The antibody Fv studied here was placed against a patch of strands and loops on a small ubiquitin-like domain from *Caenorhabditis*. The patch was mixed in character: apolar side chains lay close to several acids, with a few lysines among them. All structures and all outcomes below were computed by a structure prediction model; no assay measured any of them.

Target, ubiquitin-like domain-containing protein: MSTPVPSPMDPLNRIIINVEGLGNFAEKYLFHPDLSIAKLLIRVACDLGRPLEHLCFMFNGIVIEGTETPNELGIKYDDEIEVILIYKRPVAIK

Starting Fv, heavy then light variable domain: VH: DVQLQESGPSLVKPSQTLSLTCSVTGDSIRRGRWSWIRKFPGNRLEYMGYVSRGDRTYYNPSLKSRISITRDTSKNQYYLDLNSVTTEDTATYYCANLSKFYWGQGTLVTVSA VL: DIVLTQSPATLSVTPGNSVSLSCRASQSVRKMVHWYQQKSHESPRLLIKYAYQLDSGIPSRFSGSGSGTDFTLSINSVETEDFGMYFCQQRYNRPYTFGGGTKLEIK

A model of the two together, with the target as the first chain:
Amino acid sequence: MSTPVPSPMDPLNRIIINVEGLGNFAEKYLFHPDLSIAKLLIRVACDLGRPLEHLCFMFNGIVIEGTETPNELGIKYDDEIEVILIYKRPVAIK
Amino acid sequence: DVQLQESGPSLVKPSQTLSLTCSVTGDSIRRGRWSWIRKFPGNRLEYMGYVSRGDRTYYNPSLKSRISITRDTSKNQYYLDLNSVTTEDTATYYCANLSKFYWGQGTLVTVSA
Amino acid sequence: DIVLTQSPATLSVTPGNSVSLSCRASQSVRKMVHWYQQKSHESPRLLIKYAYQLDSGIPSRFSGSGSGTDFTLSINSVETEDFGMYFCQQRYNRPYTFGGGTKLEIK
């Protein structure tokens, strides 16, 4: 297990955040823990080919609202976020 | 094909610790949240908590400090310990993953003198 | 805790007729509601995830709707294998909670 170390404020000290869900999606993202998590969520949506509004993200069993930073959420190196499809493309109405 | 199987005693005396094992095949417990849920007589379901990556845990406050959920990734098993049980802890206990919608078969545990 | 109130507690129906089951949350849970069927001595069987998404292998006579606080499970043309208990479950916020259930029984 890694020990606590001072976290310098340079771009190379980003953390790894795992994002998984939608059956088979599992990707790692390098992200600065003091940036708005909305930027990460947008990157994930782009990688999934889905509008952000069709997705819901959860950390530690709680829905991420999108205004937080990883540090505010308590996301640490190698933690995981769940991504969920909330909206499917419409099917024919009968 | 993913299977979750509960095992442990079916009878526990009041004040003792209820200990259960969930054995998982077909998927790894190294990622995701691996939960315990119980169903009381009268069909009330209660979410108990989970263990996840990095051994992070969450416990329902209703169980106070009586609950512990741990895992052994080398065995692909995770565990429930519920301390100081009373007859009100009589329930069917399920292991589950609510993100992937896996459920075990459930095991009835009776707490009786 | 987010309370889920299911109604009715018991619903008697003749096979072939259609029914709707209600689940109401004490606060908004967006679309984070799942519907399960559970028969005696079985584990819950997922029917509908995220309010309206039919799980793989579930017959199309099942459907779900709702968002926020009011959710409905509909069964069009009930079949004899549909009798049993139905639970809603929210996964919006911890602790996750379940409704008290609706028993669907033969009339």

H: marks the heavy chain and L: the light chain; residues are numbered sequentially along each chain. In the starting model, the heavy chain faced much of the acidic ground. H:Arg31 paired with target Glu20, H:Arg33 with Glu82, H:Arg53 with Asp78 and H:Arg56 with Asp79. The light chain covered the apolar part, where L:Met32 lay against target Cys56 and Met58, and L:Tyr50 against Ile84 and Ile86. L:Arg91 also paired with Glu82. Each round tested one or more replacements on the current lead, the best design so far.

### Round 1: L:Arg91→Tyr

This replacement in CDR-L3 left computed binding essentially unchanged, and the starting design remained the current lead. The arginine had formed a salt bridge with target Glu82. The tyrosine kept a hydrogen bond to that acid and added contacts with Met58 and Ile84, while L:Met32 lost its contact with Met58. Tyrosine is both aromatic and polar, which may be how it made up for the lost charge.

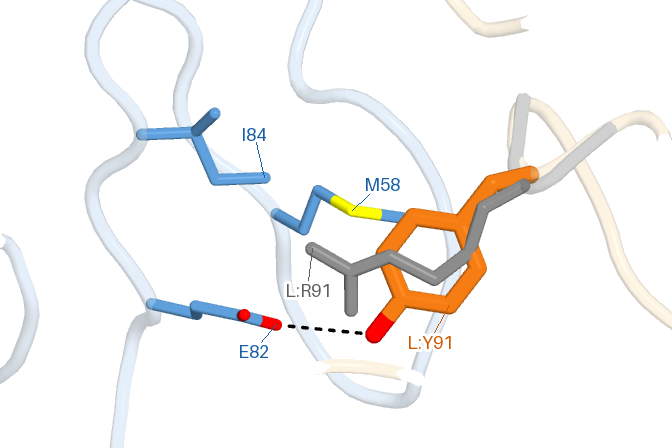
Close-up of L:Arg91→Tyr near target Met58, Glu82 and Ile84, with the old side chain gray, the new one orange and the target residues blue. Here and below, any dashes link polar atoms that lie close in one sampled model; the text follows the consensus of the predictions, so the two can differ.

### Round 2: H:Ser99→Leu

The replacement, in CDR-H3, was predicted to impair binding severely, so the lead did not change. H:Ser99 had hydrogen-bonded to target Glu82. With leucine, the model no longer placed the binder with confidence, so no new contacts can be read. A likely reason is that leucine is larger than serine and apolar, a poor match for a site beside an acid.

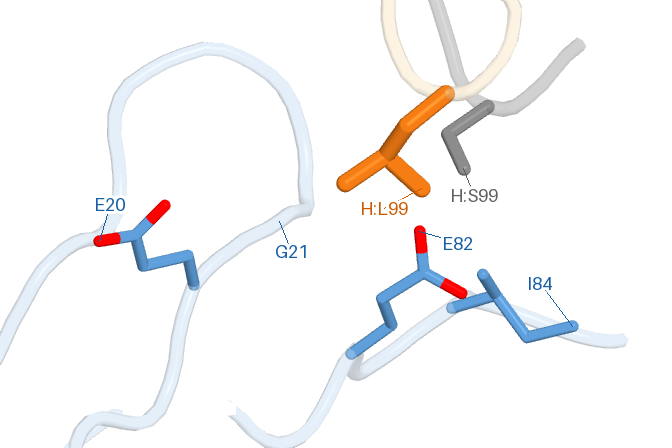
Close-up of H:Ser99→Leu near target Glu20, Gly21, Glu82 and Ile84.

### Round 3: L:Tyr50→Ile

Computed binding went down sharply with this CDR-L2 replacement, and the starting design was kept. L:Tyr50 had rested against target Ile84 and Ile86. Isoleucine is also apolar, yet no reliable placement came back. This suggests that greasiness alone was not enough here and that the broad aromatic ring mattered.

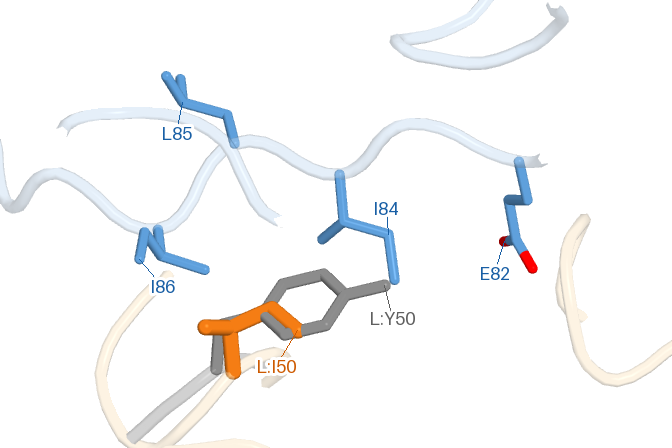
Close-up of L:Tyr50→Ile near target Glu82, Ile84, Leu85 and Ile86.

### Round 4: H:Arg33→Gln

This CDR-H1 variant was superior by the score and became the current lead. The arginine had made a salt bridge with target Glu82 and lain against Gly61; the glutamine made only slight contact with Asn60 and Gly61. H:Ser99 lost its hydrogen bond to Glu82, while L:Arg94 gained one to Asn60. The gain came despite a lost ion pair, perhaps because L:Arg91 still offered Glu82 a positive partner.

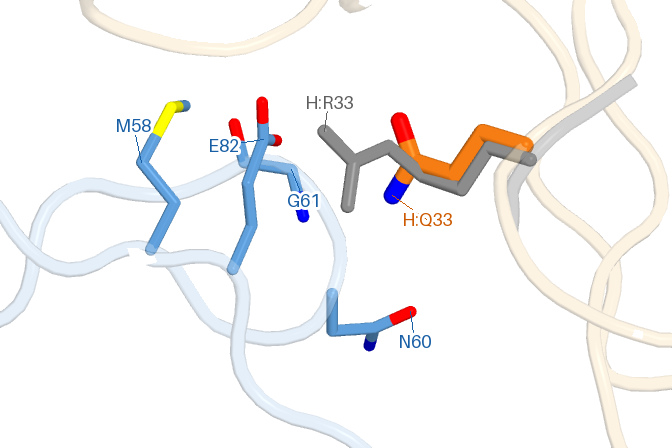
Close-up of H:Arg33→Gln near target Met58, Asn60, Gly61 and Glu82.

### Round 5: H:Arg53→His

The replacement was predicted to diminish binding, and the Round 4 design stayed in front. In CDR-H2, H:Arg53 had formed a salt bridge with target Asp78, bonded to that residue's backbone and lain along Glu80, although it also sat near the like-charged Lys28. Histidine kept the backbone bond and touched Asp78, but the salt bridge was gone. Histidine is usually mostly uncharged at neutral pH, so weaker attraction to the acid is a plausible cause. Elsewhere, H:Arg31 shifted its contact from Glu20 to Glu80, and L:Arg94 lost its bond to Asn60.

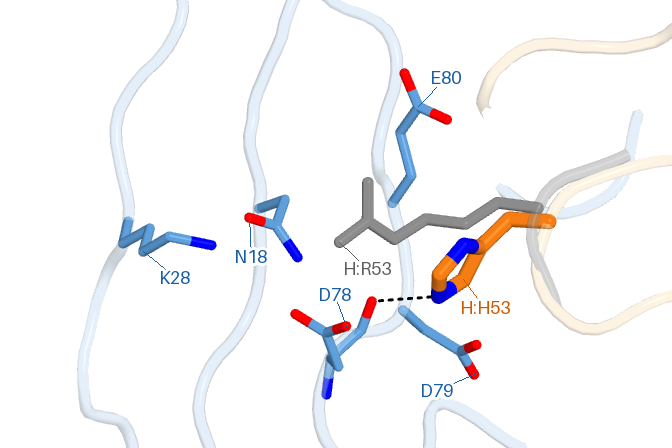
Close-up of H:Arg53→His near target Asn18, Lys28, Asp78, Asp79 and Glu80.

### Round 6: H:Arg30→Thr, H:Arg53→Tyr, H:Ser99→His and H:Lys100→Glu

Together, these four heavy-chain replacements were far inferior by the score, and none was carried forward. Before the change, H:Arg53 held target Asp78 and H:Ser99 lightly met Glu82, while H:Arg30 and H:Lys100 had no steady contact. The variant had no trustworthy pose. The set removed positive charge and added an acid opposite an acidic surface, which probably hurt, but the share of each replacement cannot be separated.

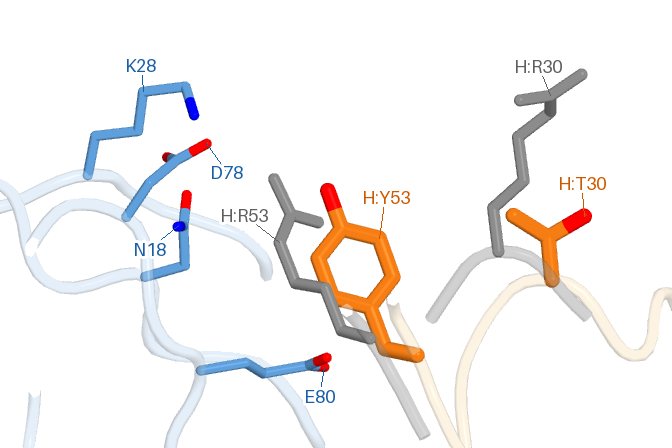
Close-up of H:Arg53→Tyr and H:Arg30→Thr near target Asn18, Lys28, Asp78 and Glu80.

### Round 7: L:Met32→Glu

This CDR-L1 replacement was predicted to impair binding by a wide margin, leaving the lead untouched. L:Met32 had been in contact with target Met58, in the apolar part of the patch. The glutamate variant could not be placed reliably. Burying a negative charge among apolar side chains is costly, which probably accounts for the drop.

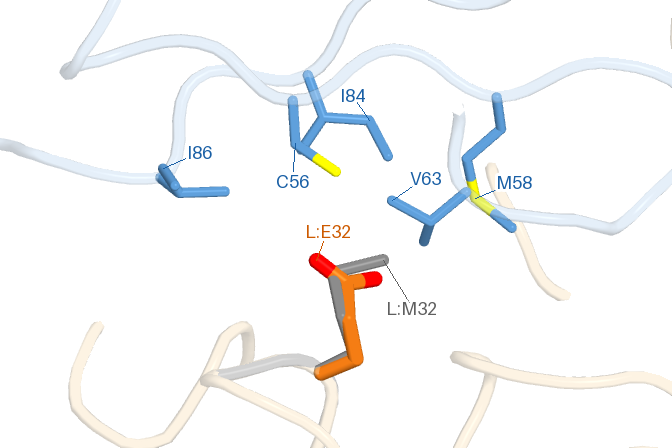
Close-up of L:Met32→Glu, with the variant laid onto the earlier design's pose, near target Cys56, Met58, Val63, Ile84 and Ile86.

### Round 8: H:Arg56→His and L:Tyr92→Phe

The pair lowered computed binding, and the lead was retained. H:Arg56, in CDR-H2, had formed a salt bridge with target Asp79 and bonded to the backbone of Gly74; histidine made only faint contact with Asp79. In CDR-L3, phenylalanine still lay against Val63 but lacked the hydroxyl and lost the tyrosine's bond to Glu65. Bonds from H:Tyr50 and L:Arg94 to Asn60 also disappeared. Both replacements gave up polar interactions, a reasonable explanation for the pair but not for either one alone.

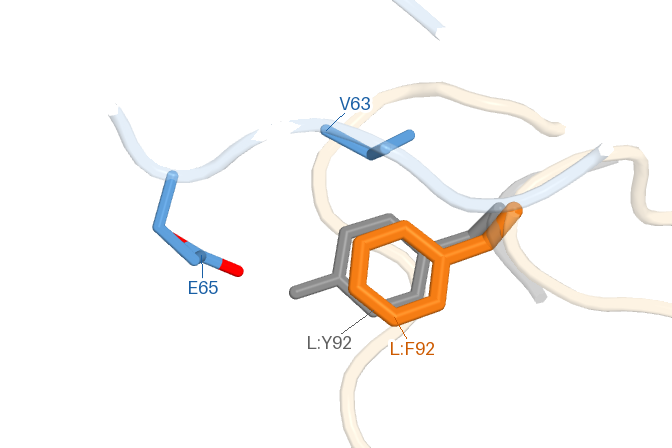
Close-up of L:Tyr92→Phe near target Val63 and Glu65.

### Round 9: H:Arg31→Gly, H:Arg56→Lys, L:Tyr50→Leu and L:Tyr96→Trp

This combination was predicted to diminish binding greatly, and the lead stood. It removed H:Arg31, which paired with target Glu20, and altered H:Arg56 at Asp79, L:Tyr50 at Ile84 and Ile86, and L:Tyr96, which bonded to the backbone of Gly61. No dependable pose resulted. The loss of the ring at L:50 may have contributed, as isoleucine had also failed there, but the four effects remain entangled.

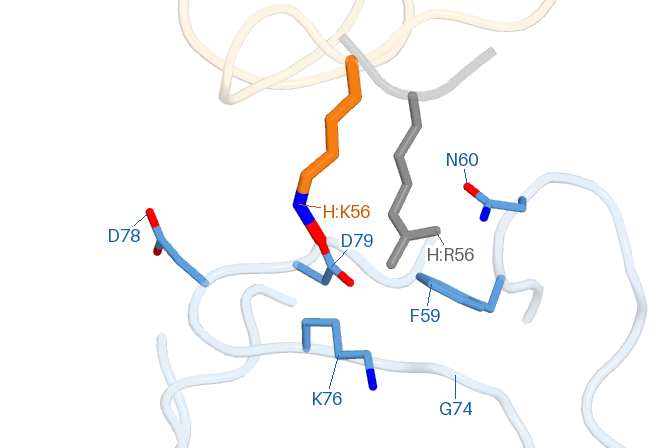
Close-up of H:Arg56→Lys near target Phe59, Asn60, Gly74, Lys76, Asp78 and Asp79.

### Round 10: H:Gly54→Arg

Computed binding went up with this CDR-H2 replacement, which was adopted as the new lead. The glycine had no steady contact with the target. The arginine formed a salt bridge with target Asp79, bonded to the backbone of Tyr77 and lay against Lys76 and Asp79. L:Tyr52 also gained contact with Lys88. The new charge pairing with Asp79 probably outweighed the nearness of Lys76.

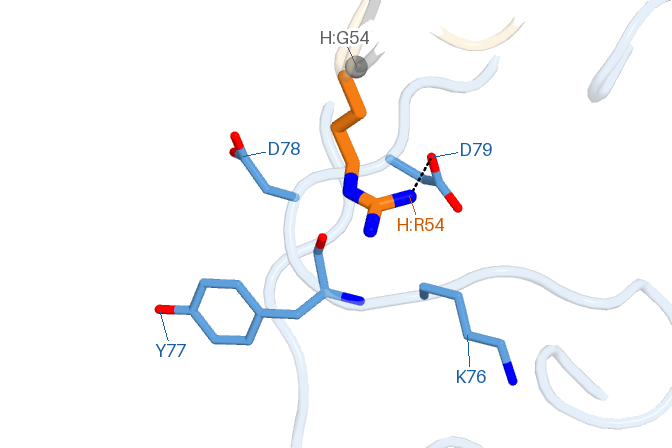
Close-up of H:Gly54→Arg near target Lys76, Tyr77, Asp78 and Asp79.

### Round 11: H:Ser52→Asn, L:Tyr50→Ser, L:Tyr92→Phe and L:Arg94→Ser

The four replacements together were inferior by a large margin, so the Round 10 design was kept. Serine at L:50 exchanged contact with target Ile84 and Ile86 for a bond to the backbone of Leu85. Serine at L:94 lost the arginine's bond to the backbone of Asn60, keeping only a backbone-to-backbone bond with Gly61. Phenylalanine at L:92 still met Val63, and H:52 had little contact before and none steady after. H:Ser99 regained its bond to Glu82, without rescuing the design. The two serines are much smaller than the side chains they replaced, which may explain much of the loss, though the set does not isolate either.

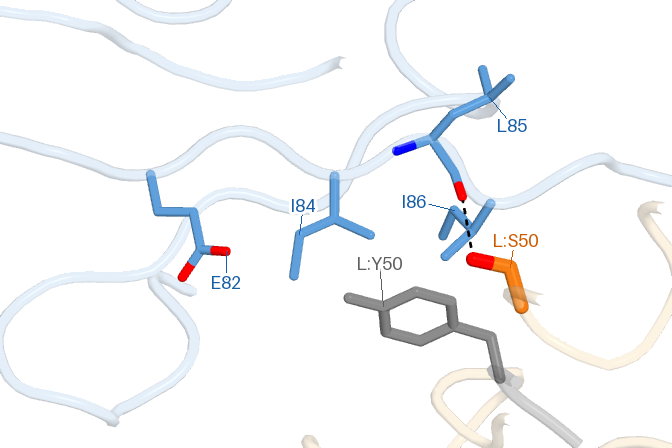
Close-up of L:Tyr50→Ser near target Glu82, Ile84, Leu85 and Ile86.

### Round 12: H:Ser99→Gly and H:Lys100→Arg

This CDR-H3 pair was predicted to improve binding and became the current lead. Glycine at H:99 touched target Glu82 as lightly as serine had. H:Lys100 had no steady contact, whereas the arginine formed a salt bridge with Glu20. L:Tyr96 gained a bond to the backbone of Gly61, and L:Tyr52 lost its contact with Lys88. The new ion pair is the likeliest source of the gain, although glycine's part was not tested separately.

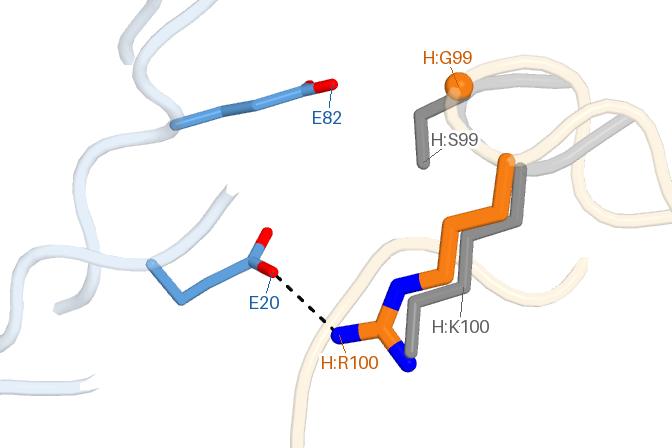
Close-up of H:Lys100→Arg and H:Ser99→Gly near target Glu20 and Glu82.

### Round 13: L:Lys31→Leu

By the score, this CDR-L1 variant was level with the lead, which therefore did not change. The lysine had only grazed target Ile86; the leucine settled against it, as two apolar side chains would be expected to. L:Tyr52 also gained a bond to the backbone of Lys88 and contact with its side chain. Why these additions brought no predicted benefit is not clear from the contacts.

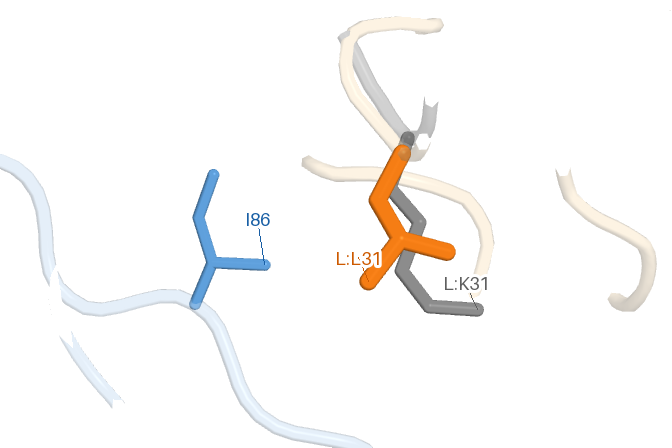
Close-up of L:Lys31→Leu near target Ile86.

### Round 14: L:Met32→Ser

The replacement sent computed binding down steeply, and the Round 12 design remained the lead. L:Met32 had been in contact with target Met58, whereas serine only brushed Ile84. Other contacts went too: L:Tyr50 with Ile86, L:Gln53 with the backbone of Leu85 and H:Arg56 with the backbone of Gly74. Serine is probably too small and too polar to fill the methionine's place.

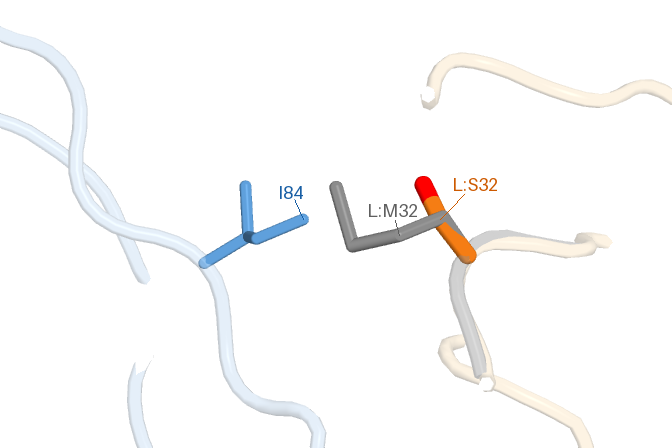
Close-up of L:Met32→Ser near target Ile84, with the old binder laid onto the new pose.

### Round 15: H:Arg30→Thr, L:Lys31→Leu, L:Asn93→Gln and L:Pro95→Asn

This set was predicted to boost binding and was carried forward. Leucine at L:31 again lay against target Ile86, and L:Tyr52 again reached Lys88. L:Met32 gained contact with Cys56, and threonine at H:30 lightly touched Glu80. L:93 still made slight contact with Gly61 and Ile62, while L:95 had no steady contact before or after. Bonds from L:Gln53 to Leu85 and from L:Tyr96 to Gly61 were lost. Since L:Lys31→Leu alone had made no difference, the gain must have needed at least one of the other replacements; the contacts do not show which.

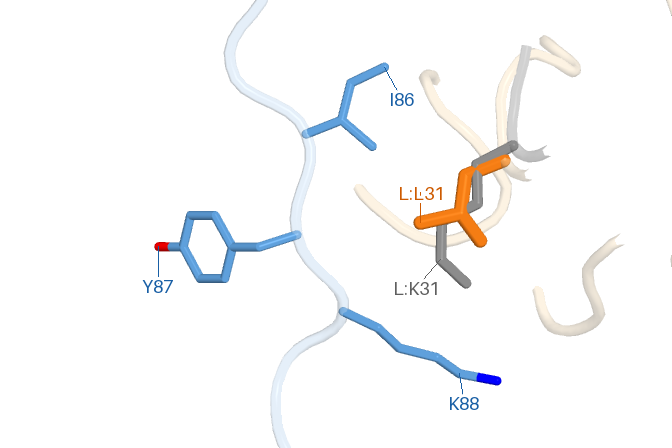
Close-up of L:Lys31→Leu near target Ile86, Tyr87 and Lys88.

### The resulting design and what the target favors

The Round 15 design was the overall best, with predicted binding far stronger than that of the starting Fv.

Final Fv, heavy then light variable domain: VH: DVQLQESGPSLVKPSQTLSLTCSVTGDSITRGQWSWIRKFPGNRLEYMGYVSRRDRTYYNPSLKSRISITRDTSKNQYYLDLNSVTTEDTATYYCANLGRFYWGQGTLVTVSA VL: DIVLTQSPATLSVTPGNSVSLSCRASQSVRLMVHWYQQKSHESPRLLIKYAYQLDSGIPSRFSGSGSGTDFTLSINSVETEDFGMYFCQQRYQRNYTFGGGTKLEIK

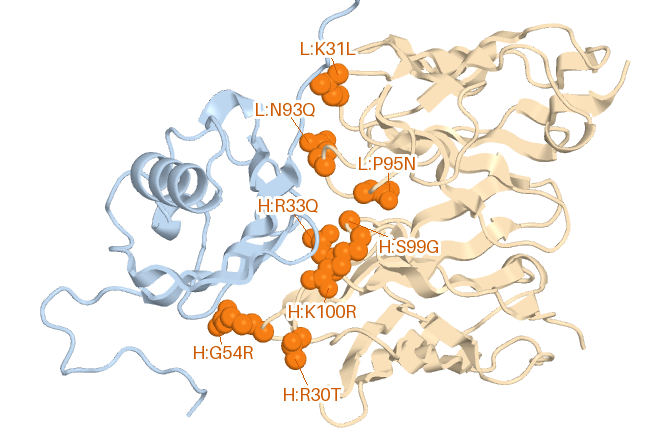
The whole final complex, with the target pale blue, the binder pale orange and the side chains that differ from the start shown as orange spheres.

The predictions favor a binder with two kinds of surface. The heavy chain should present arginines to the target's acids: H:Arg53 to Asp78, H:Arg54 and H:Arg56 to Asp79, and H:Arg100 to Glu20. Support is clearest at H:53 and H:54, where single replacements were tested; at H:56 and H:100 the evidence comes from combinations. Positive charge was not useful everywhere, since glutamine was preferred to arginine at H:33.

The light chain should keep its apolar core. L:Met32 needs a sizeable apolar side chain, as both glutamate and serine were strongly disfavored. L:Tyr50 appears to need its aromatic ring: isoleucine failed alone, and leucine and serine failed within larger sets. Leucine was tolerated at L:31, and L:91 accepted either arginine or tyrosine near Glu82.

The predictions advise against bulky apolar side chains at H:99, where leucine failed and glycine was accepted alongside H:Arg100. They also advise against acids or small polar residues in the apolar core, and against trading the arginine at H:53 for histidine. The roles of H:Arg31, L:Tyr92, L:Arg94 and L:Tyr96 remain less certain, because they were altered only in combination.